# Mutational analysis of a minibinder against a Streptomyces leucine-rich repeat protein

Target, a leucine-rich repeat domain-containing protein from an unclassified Streptomyces (possibly a single domain of it): MLDLRGRSLPLGPVLADWTSLRDLVLRGTHAPWSLDGFAPGVALNSVNLYSVTPEDAGPVGLSRHRRLRSVSLGECWAPRHPGEWQELAPLTELAELAVTGSALRLAPDGLCMPSVEELHVPRAFDGGLDLARRLPAIFPRLRVLSGDFDEAAVRALLPSHIKVIRS

Starting binder, 89 residues: LDVDVSEIVRRAAAAPDDERQVGEAPAGSQHLGVLAYRDDDRLFVEFYLAPLGGDEDDAEFSIEGSFPVDDFSLDDVRRLFDAVEAALA

Backbone model:
Amino acid sequence: MLDLRGRSLPLGPVLADWTSLRDLVLRGTHAPWSLDGFAPGVALNSVNLYSVTPEDAGPVGLSRHRRLRSVSLGECWAPRHPGEWQELAPLTELAELAVTGSALRLAPDGLCMPSVEELHVPRAFDGGLDLARRLPAIFPRLRVLSGDFDEAAVRALLPSHIKVIRS
Amino acid sequence: LDVDVSEIVRRAAAAPDDERQVGEAPAGSQHLGVLAYRDDDRLFVEFYLAPLGGDEDDAEFSIEGSFPVDDFSLDDVRRLFDAVEAALA
């Protein structure tokens, strides 16, 4: 019996040729993943990862998918350098984003992603208040903030039009 | 495995919105399953591996894709299923 928790599943070549694919959800895989190998006709709308352990520093090739409206990386993306945000920063149609507080602390100075309206931060508590001060500058059209943080304290630091949801 | 993926996906494309079509086969101490359903002009297909007594919500591994209902290929879906099945062998 194949135990996928202890093995890489090499799905990249199969997924890369799938030109009708619009939304991709991956759970519980330890496979190498890159979004660079997709055929030119593939126009992804969303990518959602959870319980995925990437072998590389980040979602290589994500920036190629300029039609992405929703990206949920959560704890599956653990950047080590501010430059890794270059895979997300060019996504000018991105409306929904899920990343950790640690990833947000590495956002480069002057990063502005004005299309993002909904942000989910699954691990915010270490930088929750510090992050709350910065979020309106990074995401000027933010309307919904959800995550694992001190809801009352974070709400006090944000403009009142931003709905804050503890999750 | 005794899962007819093409039939499950075909049924989902013809069914009312959100009516789930499911096929499962044993894979040792787990299930390999296919779940498909339609939502308006989109078809959703999920392959999952879950413990016995569980379903797609309990999956330890899953891949889901969505496609336009009038612009997808059963060969692509079958190819993914075959790749998953081969990985389990």
């Amino acid at each position: 019996m194949l135990d996928l928790r202890g093995r890489s599943l090499p799905l990249g070549p199969v997924l890369a040729d799938w030109t009708s694919l619009r939304d991709l959800v991956l759970r519980g895989t330890h496979a190498p993943w890159s979004l660079d190998g997709f055929a030119p006709g593939v126009a992804l709308n969303s990518v959602n990862l959870y319980s995925v352990t990437p072998e590389d520093a980040g979602p290589v090739g994500l920036s190629r998918h300029r039609r992405l409206r929703s990206v949920s990386l959560g704890e599956c993306w653990a950047p080590r350098h501010p430059g890794e945000w270059q895979e997300l920063a060019p996504l000018t149609e991105l409306a929904e984003l899920a990343v950790t507080g640690s990833a947000l602390r590495l956002a480069p100075d002057g990063l502005c992603m004005p299309s993002v309206e909904e942000l989910h931060v699954p691990r915010a508590f270490d930088g929750g208040l510090d992050l709350a001060r910065r979020l309106p500058a990074i995401f000027p059209r933010l309307r919904v903030l959800s995550g694992d943080f001190d809801e009352a304290a974070v709400r006090a630091l944000l403009p009142s039009h931003i709905k804050v949801i503890r999750s | 495995l005794d899962v007819d993926v093409s039939e499950i996906v075909r049924r989902a494309a013809a069914a009312p919105d959100d009516e789930r079509q499911v096929g499962e086969a044993p894979a040792g101490s787990q299930h390999l399953g296919v779940l498909a359903y339609r939502d308006d002009d989109r078809l959703f297909v999920e392959f999952y591996l879950a413990p016995l007594g569980g379903d797609e919500d309990d999956a330890e591994f899953s891949i889901e894709g969505s496609f336009p209902v009038d612009d997808f290929s059963l060969d692509d879906v079958r190819r993914l299923f075959d790749a998953v099945e081969a990985a389990l062998a």

Binder strand 4 pairs with a target strand through backbone hydrogen bonds to the target's R22, D23, V25 and R27. Alongside it, binder helix 2 covers a hydrophobic patch that includes the target's V14 and W18. All structures and changes in binding are computed predictions, unconfirmed by measurement. Each candidate is built from, and compared with, the best design so far, called the parent.

## 1. Positions 49, 63 and 68

The L49→E, I63→V, P68→A candidate is predicted to bind less strongly than the parent. In the parent, binder L49 grazes target L4, I63 rests against target L26, and P68 meets target R22. The candidate has no reliable pose, so its contacts cannot explain the loss. The starting design is retained.

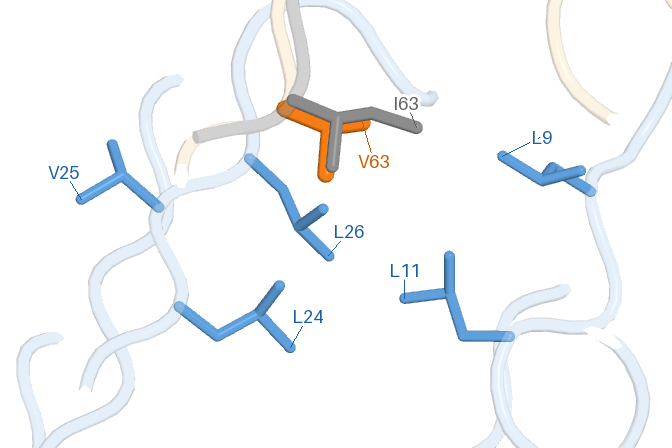
I63→V, with the old side chain in gray, the new one in orange, and target residues including L24 and L26 in blue. Throughout, dashed lines are the polar contacts of just the one model drawn; only those that persist from model to model count as bonds in the text.

## 2. Positions 30, 63 and 76

Together, Q30→L, I63→Y and D76→E reduce predicted binding. Originally, binder Q30 lies marginally against target L2, and D76 hydrogen-bonds to target W18. Tyrosine may be too bulky for the place of I63 beside target L26, but the pose is again too uncertain to tell. The parent stands.

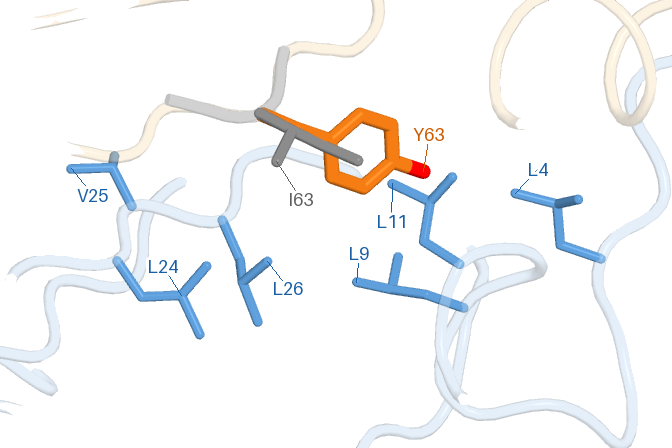
I63→Y with target L4, L9, L11 and L24 to L26.

## 3. Positions 29, 42 and 71

Introducing S29→D, R42→K and D71→E is expected to raise affinity. Binder loop positions 29 and 71, previously in only faint contact, form salt bridges with target R5 and R22, respectively. Binder K42 preserves the bridge that arginine made to target D23. Better charge pairing is a plausible cause, although no mutation is isolated. All three are carried forward.

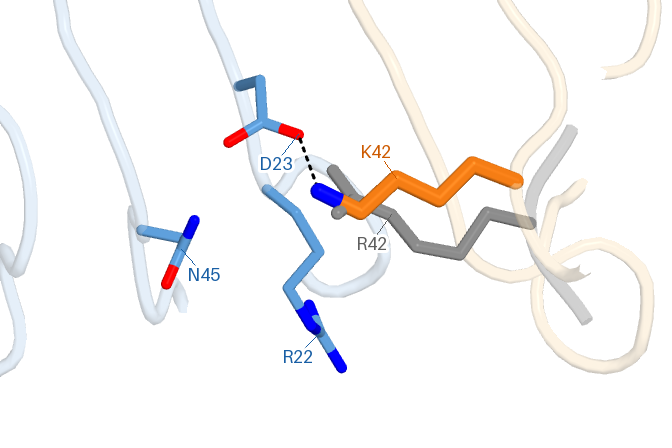
R42→K with target R22, D23 and N45.

## 4. Positions 42, 88 and 89

Relative to the parent, K42→V, L88→E and A89→M lower predicted affinity. Valine on binder strand 3 cannot keep the salt bridge to target D23, and M89 loses the backbone hydrogen bond that alanine made to target R7. Binder E88 adds a salt bridge to that arginine, apparently without compensating. Binder I63 also loses contact with target L24. The mutations are discarded.

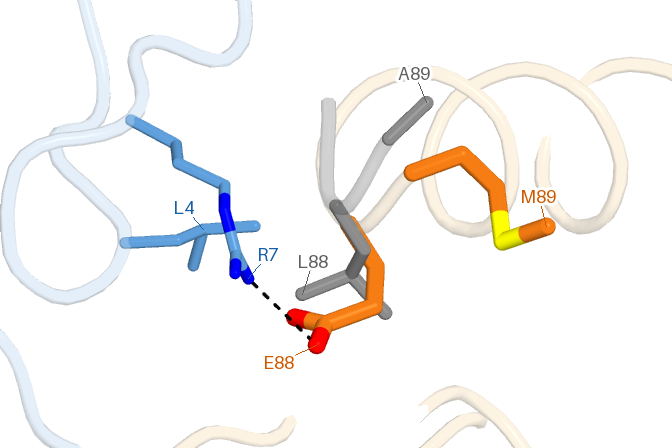
L88→E and A89→M with target L4 and R7.

## 5. Position 86

The A86→L candidate shows improved binding in the model. Alanine on binder helix 2 makes no persistent contact, whereas leucine reaches target P10, probably burying more nonpolar surface. Other contacts shift too: binder D76 hydrogen-bonds to target S20 and R79 meets target W18, while binder F67 and L80 lose target W18 and V14, respectively. This gain belongs to a single mutation, and L86 joins the parent.

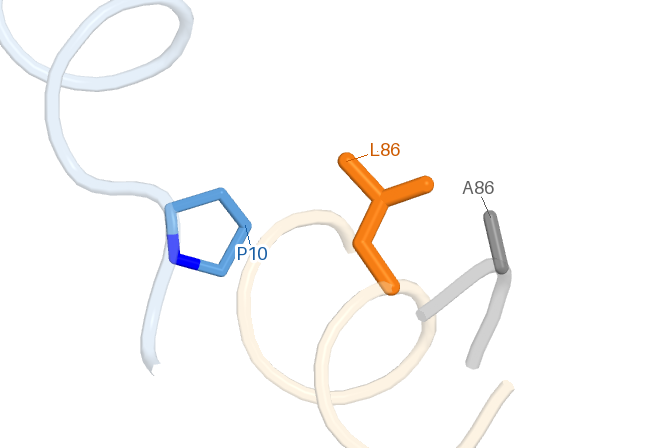
A86→L with target P10.

## 6. Positions 30, 65 and 87

With Q30→R, G65→A and A87→V, the binder is predicted to bind more strongly than the parent. Binder R30 lies against target M1, and the methyl group added at strand position 65 reaches target W18. Binder V87 keeps the contact with target L9 and adds packing and a backbone hydrogen bond with target R7. Binder F67 and V77 also close around target W18, so fuller burial of that ring may contribute. All three mutations are kept.

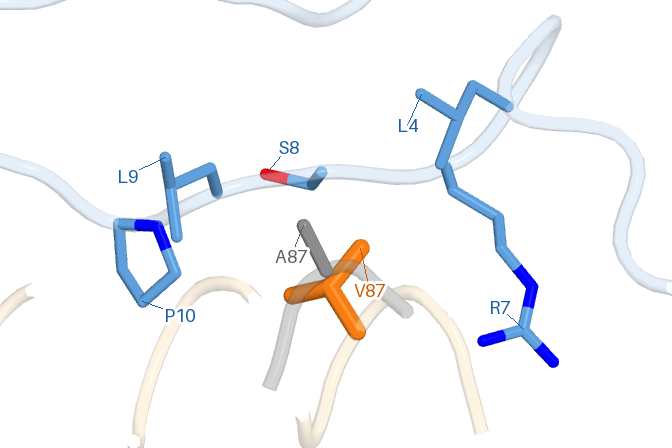
A87→V with target L4 and R7 to P10.

## 7. Positions 29 and 87

The combination of D29→E and V87→A leaves predicted binding essentially as it was. Binder D29 by now only brushes target M1, and glutamate finds no stable partner. Binder A87 gives up packing against target R7 and L9 but keeps the backbone hydrogen bond, suggesting that the larger side chain adds little. The parent is retained.

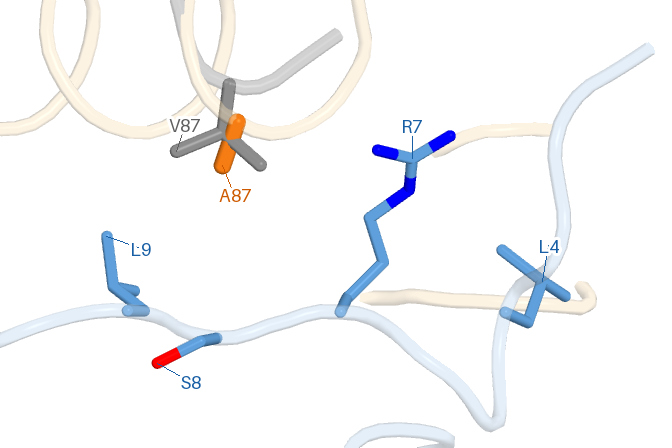
V87→A with target L4, R7, S8 and L9.

## 8. Positions 64, 67 and 83

Combining E64→K, F67→K and A83→L is expected to lower affinity. Binder K64 stays paired with target V25, K67 still meets target W18 while adding a hydrogen bond to target S20, and L83 extends from target V14 to L9. However, binder F61, V77 and L80 lose contacts with target L4, W18 and V14, respectively. Disturbed hydrophobic packing may outweigh the additions. None is adopted.

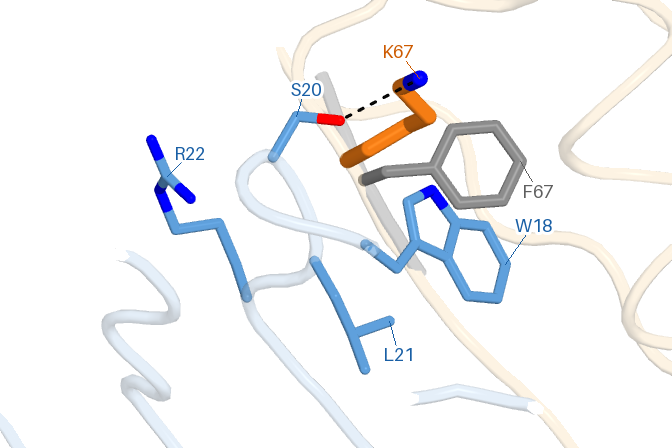
F67→K with target W18, S20, L21 and R22.

## 9. Positions 29, 63 and 77

Against the parent, D29→G, I63→V and V77→L lower predicted affinity sharply. Binder G29 loses a marginal contact with target M1, and L77 meets target W18 as valine did. At binder position 63, isoleucine spans target L24 and L26, but the shorter valine reaches only L26. Together with candidates 1 and 2, this suggests a close fit for isoleucine, though it is never mutated alone. The parent stands.

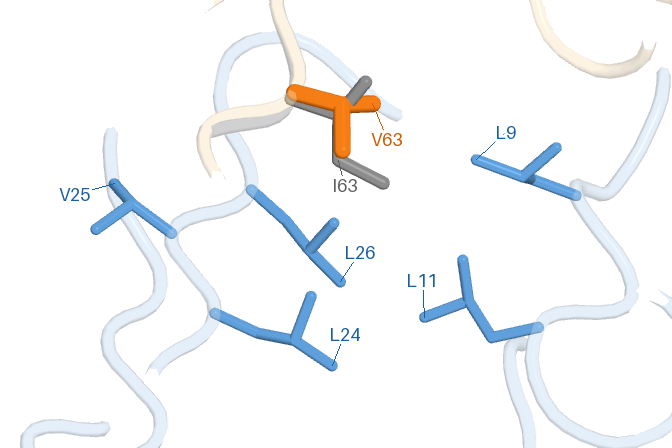
I63→V with target L9, L11 and L24 to L26.

## 10. Positions 64, 67 and 76

The E64→S, F67→L, D76→A candidate shows greatly reduced binding in the model. Binder S64 keeps the strand pairing with target V25. Binder L67 and A76 both still touch target W18, although position 67 loses target S20 and binder P68 loses target R22. Smaller side chains may cover the tryptophan less well, but these modest changes do not explain so large a drop. The mutations are dropped.

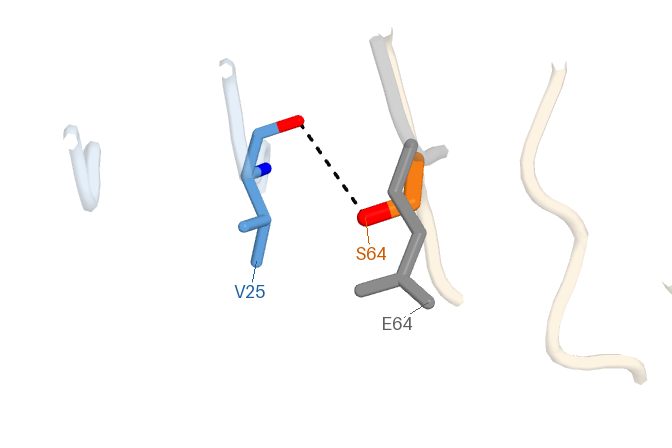
E64→S with target V25.

## 11. Positions 64, 72 and 88

A binder carrying E64→Y, F72→Y and L88→M is predicted to bind less strongly than the parent. Binder Y64 preserves the contacts with target V25, and the other two positions are peripheral before and after. Elsewhere, binder A65 and D76 stop packing against target W18, though D76 gains a hydrogen bond to it, and binder F61 leaves target L4. The cost may therefore be indirect. The parent is unchanged.

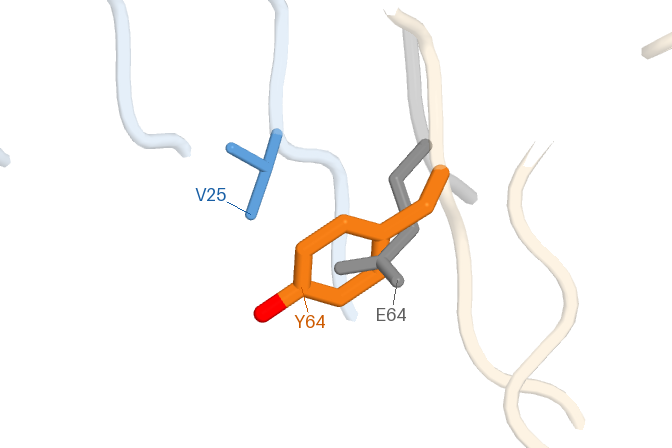
E64→Y with target V25.

## 12. Positions 17 and 87

Pairing D17→S with V87→A leaves predicted binding about where it was. Binder loop position 17 makes no lasting contact with either side chain. Binder A87 retains only a slight touch on target R7, again implying that valine is dispensable here. Neither mutation is carried forward.

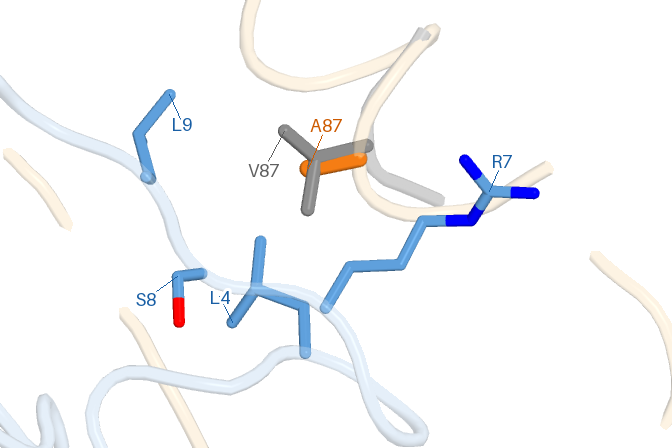
V87→A with target L4, R7, S8 and L9.

## 13. Positions 60 and 83

Introducing E60→I and A83→V is expected to raise affinity. On binder helix 2, A83 touches only target V14, whereas valine contacts target L11, V14 and L15. Binder position 60 remains marginal, near target R27 and G28. Binder D57 and R79 gain hydrogen bonds to target R27 and L15, respectively, although binder D76 approaches the like-charged target D17. A compact branched side chain may fit this hydrophobic patch better than alanine or the leucine of candidate 8, but its effect is not isolated. Both mutations enter the parent.

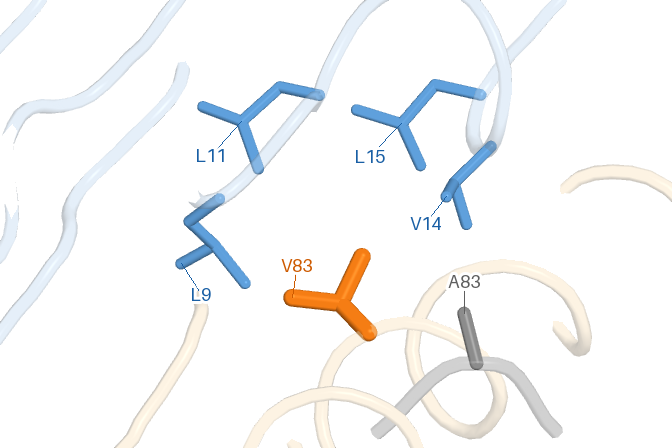
A83→V with target L9, L11, V14 and L15.

## 14. Positions 65 and 76

With the parent as baseline, A65→K and D76→E lower predicted affinity substantially. Binder K65 keeps the contact with target W18 and reaches target L2, while E76 trades packing against W18 for hydrogen bonds to target W18 and S20. Binder D57 and S62 lose their backbone hydrogen bonds to target R27, and binder F67 leaves W18. A long, charged side chain in a nonpolar space may disturb the strand pairing. The mutations are discarded.

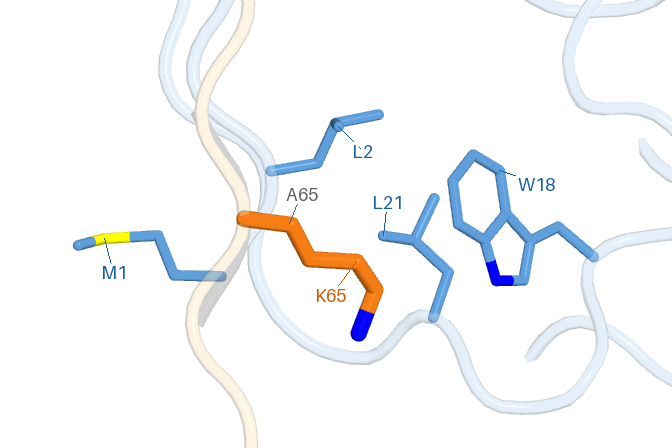
A65→K with target M1, L2, W18 and L21, the old binder superimposed on the new pose.

## 15. Position 56

The E56→K candidate shows roughly unchanged binding in the model. Binder loop residues 56 and 57 both lose backbone hydrogen bonds to target R27, while binder F61 gains contact with target L26. Tolerance of a charge reversal suggests that this loop contributes little. The parent is retained.

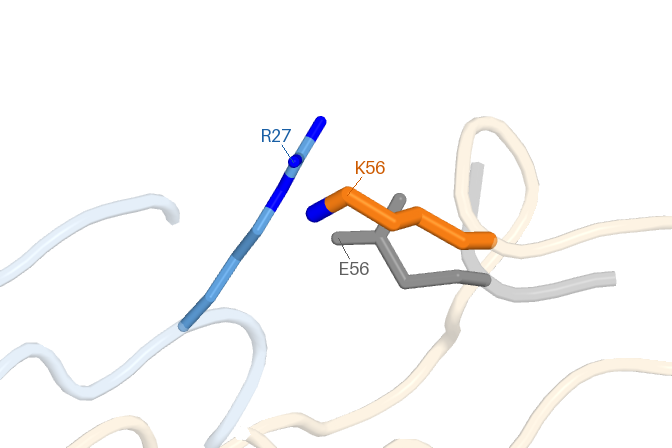
E56→K with target R27.

## Final design

Candidate 13 is the best design overall: LDVDVSEIVRRAAAAPDDERQVGEAPAGDRHLGVLAYRDDDKLFVEFYLAPLGGDEDDAIFSIEASFPVDEFSLDDVRRLFDVVELVLA

It carries S29→D, Q30→R, R42→K, E60→I, G65→A, D71→E, A83→V, A86→L and A87→V. It is predicted to bind far more strongly than the starting design, with a confidently modelled interface.

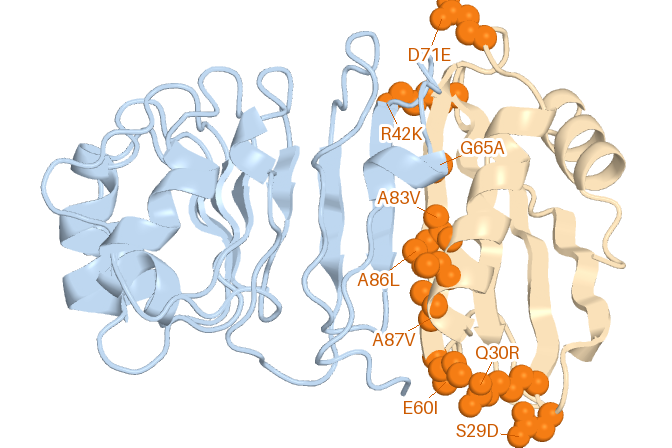
The final complex, with the target in pale blue, the binder in pale orange, and side chains that differ from the start as orange spheres.

## What the predictions favor

The predictions favor a binder strand paired with target R22 to R27 through binder positions 62, 64 and 66, with isoleucine at 63 against target L24 and L26. Target W18 is best surrounded by binder A65, F67, D76, V77 and L80. Helix 2 benefits from aliphatic side chains: leucine at 86 against target P10, the only isolated gain, and probably valine at 83 against target L11, V14 and L15. A positive charge at binder position 42 complements target D23. Binder positions 56 and 87 appear tolerant.

Changes to avoid include lysine at binder position 65, loss of the charge at 42, and replacement of I63, E64, F67 or D76, although each was tried only alongside other mutations. Added polar contacts do not appear to make up for disrupted strand pairing or hydrophobic packing.